Mutating a nanobody against a HicB family antitoxin

Target, a type II toxin-antitoxin system HicB family antitoxin from Pseudomonadota: MNNIMIINGQKAVIAYDPEIEMFRGEFIGLSGGADFYAADVASLKAEGETSLRVYLAMCTEKGIEPYKSYSGKFNVRIDPATHSAAAVSAAAQGKSLNEWVAEAIEEYAEHAA

Starting nanobody, numbered sequentially along the chain: EVQLLESGGGEVQPGGSLRLSCAASGFTLSDYFMSWYRQAPGKQREWVSIIFNAHTTAYAESVKGRFTISRDNAKNTLYLQMSSLRAEDTAVYYCARLKLTPDDPTSPDDVEYWGQGTLVTVKP

Predicted complex (target, then binder):
Amino acid sequence: MNNIMIINGQKAVIAYDPEIEMFRGEFIGLSGGADFYAADVASLKAEGETSLRVYLAMCTEKGIEPYKSYSGKFNVRIDPATHSAAAVSAAAQGKSLNEWVAEAIEEYAEHAA
Amino acid sequence: EVQLLESGGGEVQPGGSLRLSCAASGFTLSDYFMSWYRQAPGKQREWVSIIFNAHTTAYAESVKGRFTISRDNAKNTLYLQMSSLRAEDTAVYYCARLKLTPDDPTSPDDVEYWGQGTLVTVKP
């Protein structure tokens, strides 16, 4: 079940908000937010296009970089048993732990989409 | 300077109609989520209606089918057309501009600017 919508090249996560009985879209990868709301898919796309345009115009006016950048580096804390299992699996495959983890993250992110 | 100036309140008979206006200055009204709220005597301020960036609108259950939110971009003015008014609609009505990324678009906690309000009294 897909919960991602693409609007002018930007991905947005879509979720239903039962309190207002509308869909809410949240863009991914922006430095700020440009959330949008509608009751149906066609309206949701129109609201998202408008919200993104307003956000980008505001960023230009204020001199704000509109998009997040990711370094590709981060820290994670996991259980020692999980750490050990990953290290053993990496070694069995002839991979560094970093390579093994990077591949695991890529595979999971691909299937979770 | 951001200002919101409501007008159009007054006394009306049950079943009557009123149109509230909110003249906005200091910003382009269509760039923001705009809402109407109301506060009856002794009660908390409650959400009435919202209009989003494009054309999408939403209403509190208590006013659905009777109230219509709209805007006139040329006049930079928000409207609330109220019809089939009832005694329970008596309240001070507030125009509101939400912050750009509200967590809850119907929560007063996500309102960035409030108007001063206009009183609507529906006679018993």
């Amino acid at each position: 079940m897909n919960n991602i919508m693409i609007i002018n090249g930007q991905k947005a996560v879509i979720a239903y908000d039962p309190e207002i009985e509308m869909f809410r879209g949240e863009f991914i990868g922006l430095s700020g937010g440009a959330d949008f709301y509608a009751a149906d898919v066609a309206s949701l796309k129109a609201e998202g296009e408008t919200s993104l345009r307003v956000y980008l115009a505001m960023c230009t006016e204020k001199g704000i970089e509109p998009y997040k950048s990711y370094s590709g580096k981060f820290n994670v804390r996991i259980d020692p048993a999980t750490h050990s299992a990953a290290a053993v699996s990496a070694a069995a495959q002839g991979k560094s732990l970093n390579e093994w983890v990077a591949e695991a993250i890529e595979e999971y992110a691909e299937h979770a989409a | 300077e951001v200002q919101l100036l409501e007008s159009g309140g007054g006394e009306v008979q049950p079943g009557g109609s009123l149109r509230l206006s909110c003249a906005a200055s200091g910003f382009t009204l269509s760039d923001y989520f705009m809402s109407w709220y109301r506060q009856a005597p002794g009660k908390q301020r409650e959400w009435v209606s919202i209009i989003f960036n494009a054309h999408t609108t939403a209403y509190a259950e208590s006013v659905k089918g009777r109230f219509t939110i709209s805007r006139d971009n040329a006049k930079n003015t928000l409207y609330l057309q109220m019809s089939s008014l009832r005694a329970e609609d008596t309240a001070v009505y507030y125009c509101a501009r939400l912050k750009l990324t509200p967590d809850d678009p119907t929560s007063p906690d996500d309102v960035e600017y409030w108007g001063q309000g206009t009183l609507v009294t529906v006679k018993p």

All structures here are computed models, and the binding outcomes are predictions drawn from them rather than measurements.

1. Binder Thr56, in CDR2, rests against target Ala38 and Glu47 and hydrogen-bonds to Glu47 through both backbone and side chain. Does T56N weaken or strengthen binding? Result: It weakens predicted binding. The mutant cannot be placed reliably on the target, perhaps because an amide suits Glu47 less well than a compact hydroxyl group does.

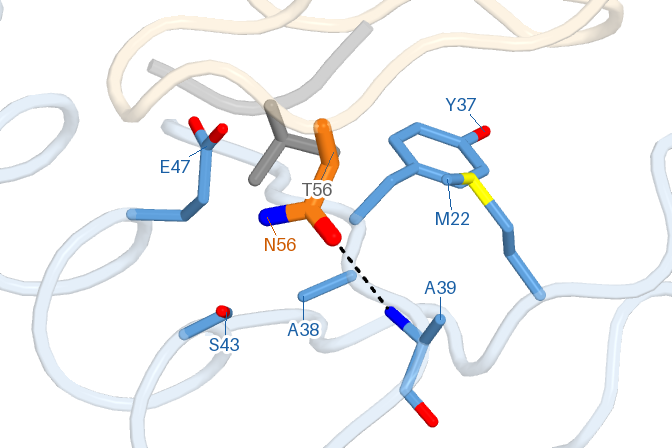
T56N near target Tyr37, Ala38 and Glu47, with the old side chain gray, the new one orange and target residues blue. Only one of the repeated predictions is pictured each time, with dashes for its possible hydrogen bonds; the text counts only contacts that most of the models share.

2. Binder Asp31, in CDR1, lies against Val54 on a target helix. Does D31V impair binding? Result: Yes, predicted binding is severely impaired. No dependable pose emerges. A valine beside Val54 might seem a good match, so that contact does not explain the loss.

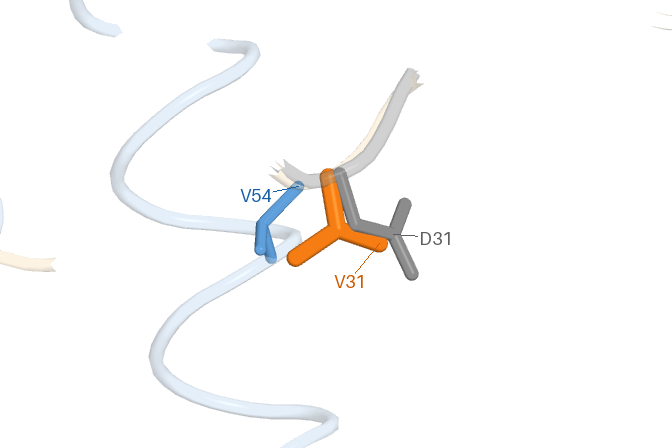
D31V laid onto the earlier design's pose, beside target Val54.

3. Binder Phe52, in CDR2, sits on the target's strand residues Met22 and Tyr37. How does F52H affect the bound state? Result: The modelled bound state is greatly destabilised. Its geometry becomes uncertain, probably because the smaller, more polar histidine ring covers this hydrophobic patch poorly.

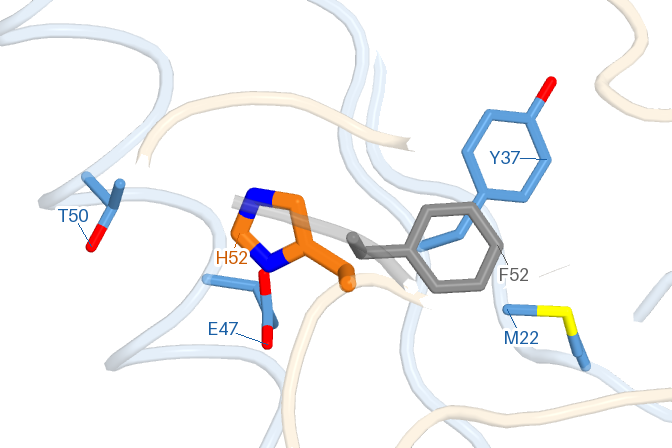
F52H with target Met22, Tyr37, Glu47 and Thr50.

4. Binder Pro105, in CDR3, touches target Tyr37. Should the P105Y mutant bind worse than the best design so far? Result: Yes, it is expected to bind worse than the starting design. The model finds no convincing placement, and a bulky aromatic ring may be hard to fit beside Tyr37.

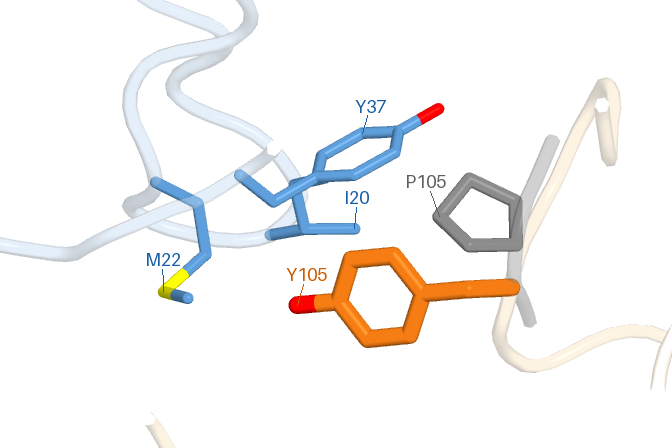
P105Y with target Ile20, Met22 and Tyr37.

5. Does F52K, which replaces the binder's ring on target Met22 and Tyr37 with lysine, weaken or strengthen binding? Result: It greatly weakens predicted binding. As with histidine, no reliable pose remains, suggesting that this patch needs a nonpolar partner and tolerates a buried charge badly.

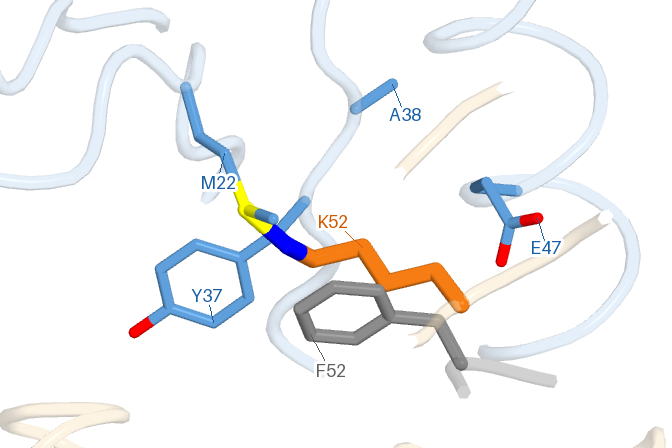
F52K with target Met22, Tyr37, Ala38 and Glu47.

6. Binder Ala54, in CDR2, nestles against target Glu47 and hydrogen-bonds to it through the backbone. Does A54N impair binding? Result: Yes, predicted binding falls sharply. The complex cannot be modelled with confidence. A larger side chain may disturb the loop's close approach to the helix.

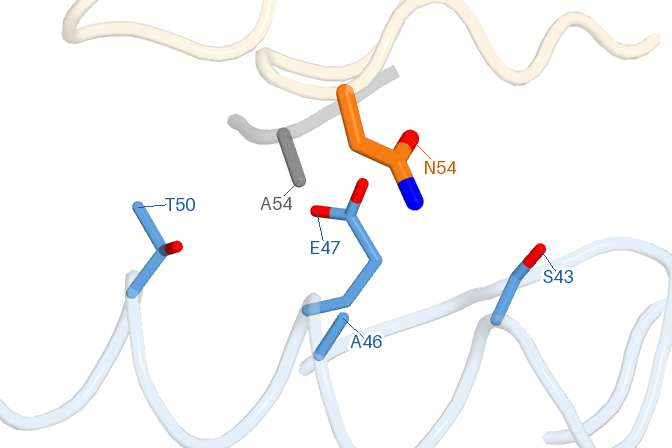
A54N with target Ser43, Ala46, Glu47 and Thr50.

7. Binder Thr57, in CDR2, only grazes target Met22. What is the impact of T57L on the bound state? Result: The computed bound state is strongly destabilised. No trustworthy pose is found, which so faint a contact cannot explain. Threonine may instead help to shape CDR2.

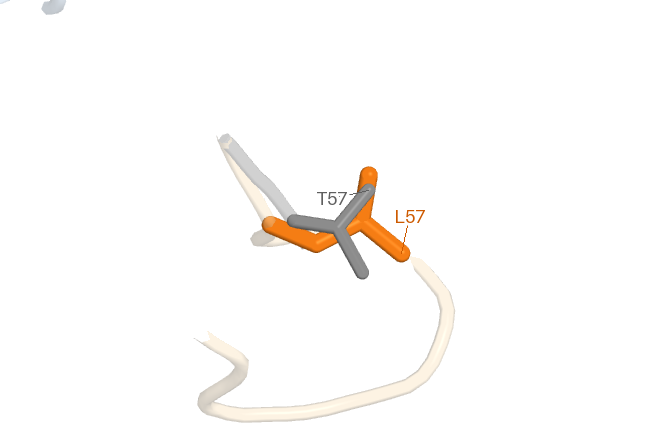
T57L laid onto the earlier design's pose, with no target residue close enough to draw.

8. A54R puts a long, positive side chain where binder Ala54 meets target Glu47. Should this mutant bind worse than the best design so far? Result: Yes, it is predicted to bind worse, and the starting design stays ahead. The pose is too uncertain to show a salt bridge. Arginine's bulk may outweigh any attraction to Glu47.

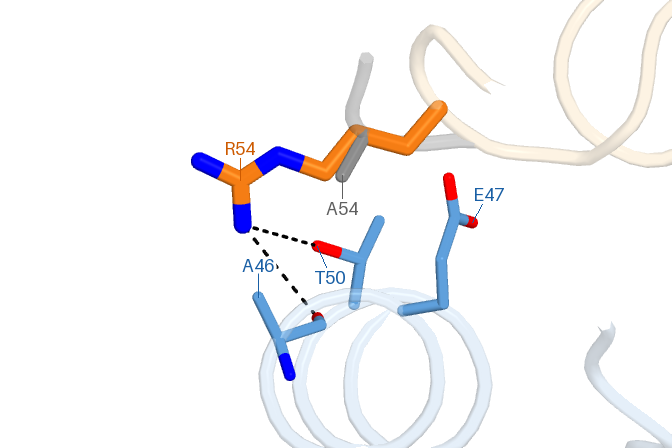
A54R with target Ala46, Glu47 and Thr50.

9. Does P105I, which swaps the binder's proline on target Tyr37 for a branched aliphatic residue, weaken or strengthen binding? Result: It greatly strengthens predicted binding and is carried forward. Ile105 contacts target Ile20 as well as Tyr37, while binder Pro102 and Asp103 lose their backbone hydrogen bonds to target Arg24. Isoleucine seems to fit this hydrophobic surface better than proline or tyrosine, enough to repay the lost bonds.

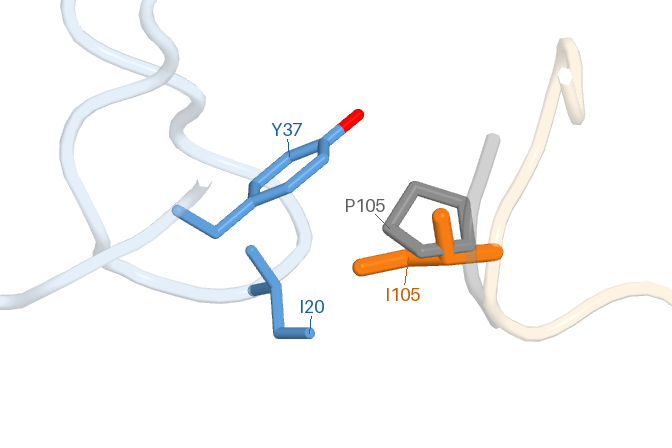
P105I with target Ile20 and Tyr37.

10. Binder Thr56 now touches target Met22, Ala38 and Glu47, still hydrogen-bonding to Glu47, while binder Ile105 lies on target Ile20 and Tyr37. Does T56S/I105V impair binding? Result: No, it improves predicted binding, and both mutations are kept. Ser56 gives up Met22, retains the other contacts and adds a hydrogen bond to the backbone of Tyr37. Val105 keeps only Tyr37, and binder framework residue Lys64 gains a salt bridge to target Glu21. The smaller side chains may let the nanobody settle more comfortably, but neither mutation can be credited alone.

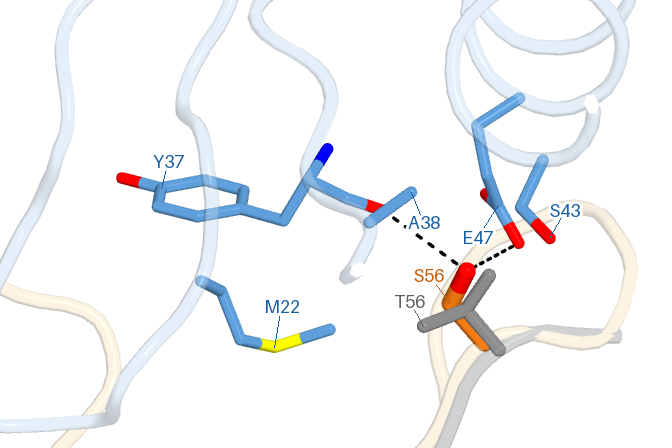
T56S with target Met22, Tyr37, Ala38, Ser43 and Glu47.

11. Binder Ala54 still lies against target Glu47, with its backbone bonded to it. How does A54Q affect the bound state? Result: The modelled bound state is destabilised. Gln54 keeps those contacts, reaches target Ala46 and hydrogen-bonds to target Thr50, and binder Ala58 meets target Met22. However, binder Asn53 loses its hydrogen bond to target Ser51, so accommodating glutamine may cost the loop more than the new contacts return.

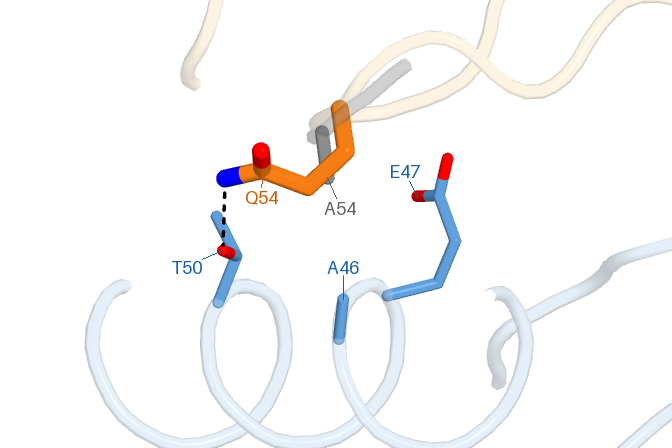
A54Q with target Ala46, Glu47 and Thr50.

12. Binder Phe33, in CDR1, leans on target Tyr37. Should the F33D mutant bind worse than the best design so far? Result: Yes, it is expected to bind far worse. No credible pose emerges, probably because an aromatic contact gives way to a short, charged group, which target Asp35 may also repel.

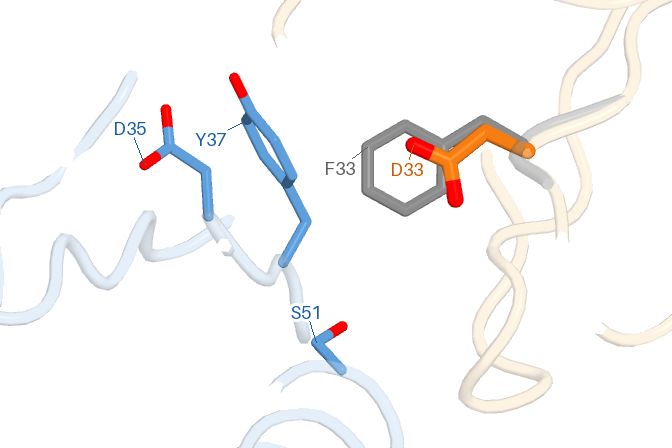
F33D laid onto the earlier design's pose, with target Asp35, Tyr37 and Ser51.

13. Does A54Y, which replaces the binder's methyl group beside target Glu47 with a large aromatic side chain, weaken or strengthen binding? Result: It greatly weakens predicted binding. The nanobody's placement becomes unclear. Asparagine, arginine, glutamine and tyrosine all trail alanine, suggesting a preference for a small residue, although the penalty does not simply follow size.

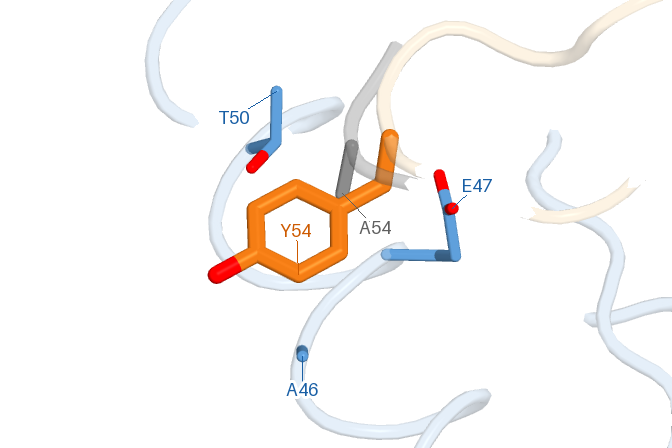
A54Y with target Ala46, Glu47 and Thr50.

14. Binder Asp31 contacts target Val54, and binder Thr57 brushes target Met22. Does D31N/T57N impair binding? Result: Yes, predicted binding is impaired. Each asparagine touches the target as its predecessor did, so the contacts offer no explanation, and either mutation or both could be responsible.

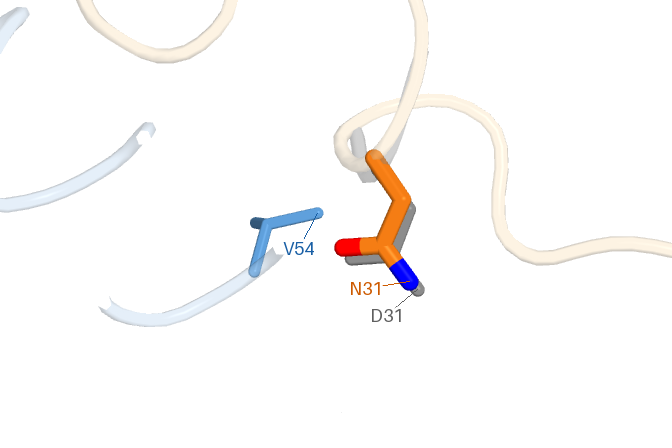
D31N beside target Val54.

15. D31W places tryptophan where binder Asp31 meets target Val54. What does it do to the bound state? Result: The computed bound state is destabilised. Trp31 lies instead on target Met58, Glu61 and Lys62. Binder Phe33, Asn53 and Leu100 gain packing against target Asp35, Ser51 and Gly33, respectively. But Asn53 loses its backbone bond to target Glu47 and its contact with Thr50, and binder Ser56 leaves target Ala38. The large ring may ease CDR2 out of its seat.

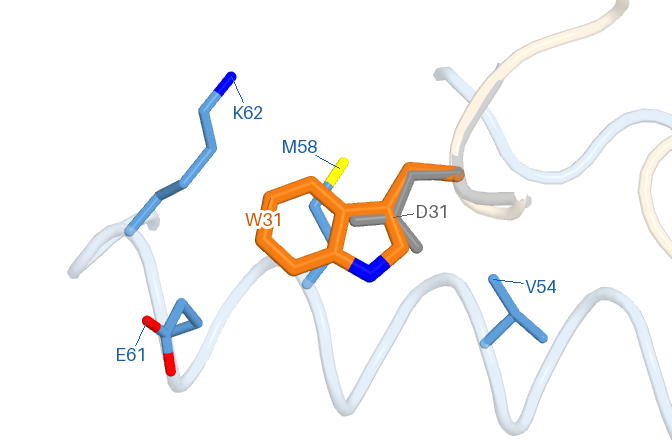
D31W, with the old binder laid onto the new pose, near target Val54, Met58, Glu61 and Lys62.

16. Binder Asn53, in CDR2, touches target Thr50, hydrogen-bonds to Ser51 and bonds to Glu47 through its backbone. Should the N53L mutant bind worse than the best design so far? Result: No, it is predicted to bind better, and the mutation is kept. Leu53 preserves the backbone bond and spreads across target Thr50, Ser51 and Val54. Nonpolar cover of this helix face appears to be worth more than the hydrogen bond to Ser51.

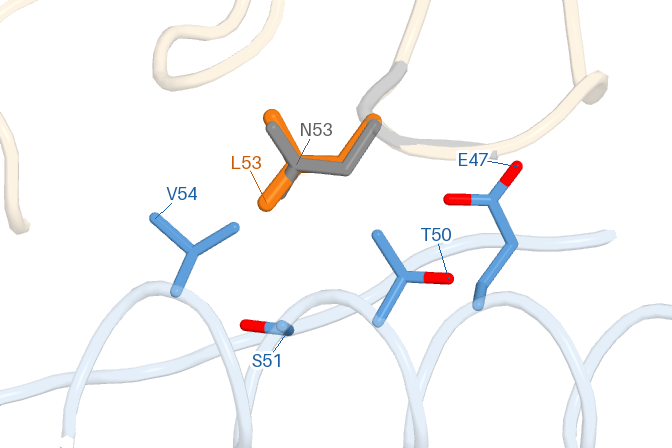
N53L with target Glu47, Thr50, Ser51 and Val54.

17. Binder His55, in CDR2, hydrogen-bonds to target Ser43 through its side chain and to Glu47 through its backbone. Does H55G weaken or strengthen binding? Result: Neither; predicted binding is about steady, and His55 stays. Gly55 loses the Ser43 bond but keeps the one to Glu47, suggesting that the backbone does most of the work here.

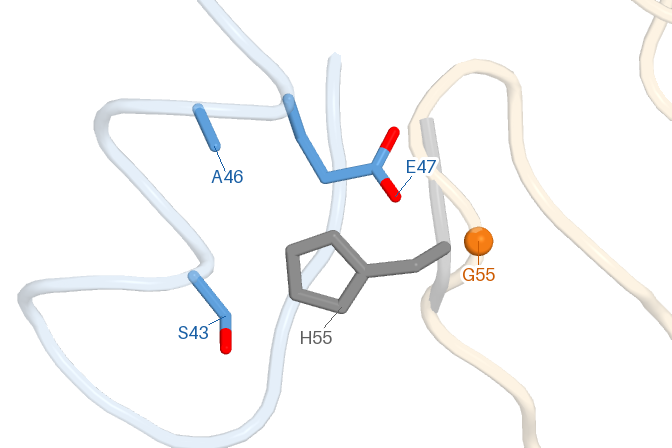
H55G with target Ser43, Ala46 and Glu47.

18. Binder Pro102, in CDR3, makes only glancing contact with target Arg24 and Asp35. Does P102E impair binding? Result: Yes, predicted binding is badly impaired. The nanobody shifts, and Glu102 finds no consistent partner on the target. Proline's rigidity may help hold CDR3 in a shape that fits.

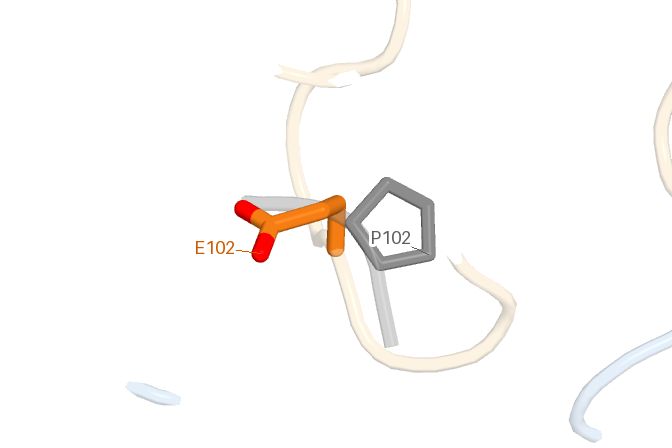
P102E, with the old binder laid onto the new pose and no target residue close enough to draw.

19. Binder Phe52 still covers target Met22 and Tyr37. How does F52H affect the bound state with Leu53, Ser56 and Val105 now in the binder? Result: The modelled bound state is again greatly destabilised. No reliable pose is found, so the gains elsewhere apparently cannot make up for the nonpolar ring.

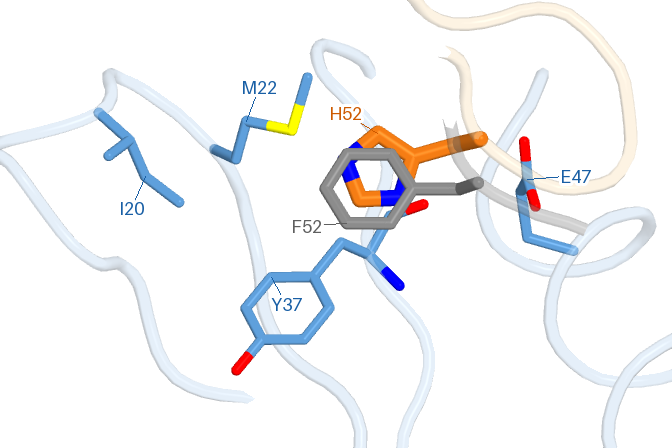
F52H with target Ile20, Met22, Tyr37 and Glu47.

The best design overall carries N53L/T56S/P105V, has a confidently modelled interface and is predicted to bind far better than the start: EVQLLESGGGEVQPGGSLRLSCAASGFTLSDYFMSWYRQAPGKQREWVSIIFLAHSTAYAESVKGRFTISRDNAKNTLYLQMSSLRAEDTAVYYCARLKLTPDDVTSPDDVEYWGQGTLVTVKP

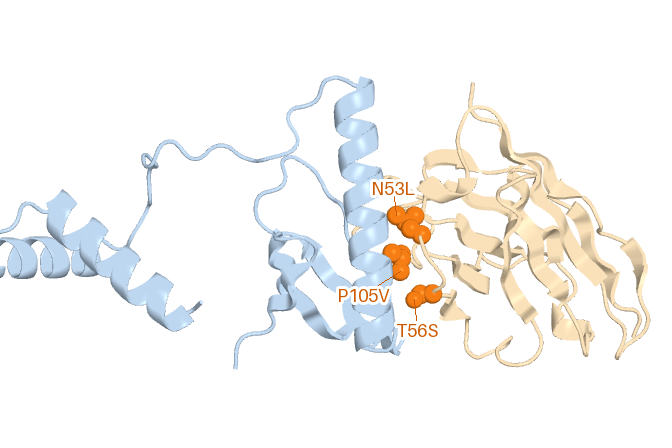
The final complex, with the target pale blue, the binder pale orange and the N53L/T56S/P105V side chains as orange spheres.

What does this target want from a binder? The predictions favor hydrophobic cover for its strand residues Met22 and Tyr37, supplied by aromatic rings at binder positions 33 and 52 and a branched aliphatic side chain at 105. On the target helix, Glu47 anchors the backbone of binder residues 53 to 56. That stretch does best with leucine at 53, alanine at 54 and a small hydroxyl side chain at 56, while the side chain at 55 seems dispensable. The binder's framework adds Trp47 against target Ile20 and Lys64 paired with target Glu21, though neither is tested by mutation.

The predictions disfavor polar or charged replacements for binder Phe33 and Phe52, larger residues at 54, asparagine at 56 and tyrosine at 105. They also favor keeping binder Asp31, Thr57 and Pro102, whose modest contacts understate the computed cost of replacing them.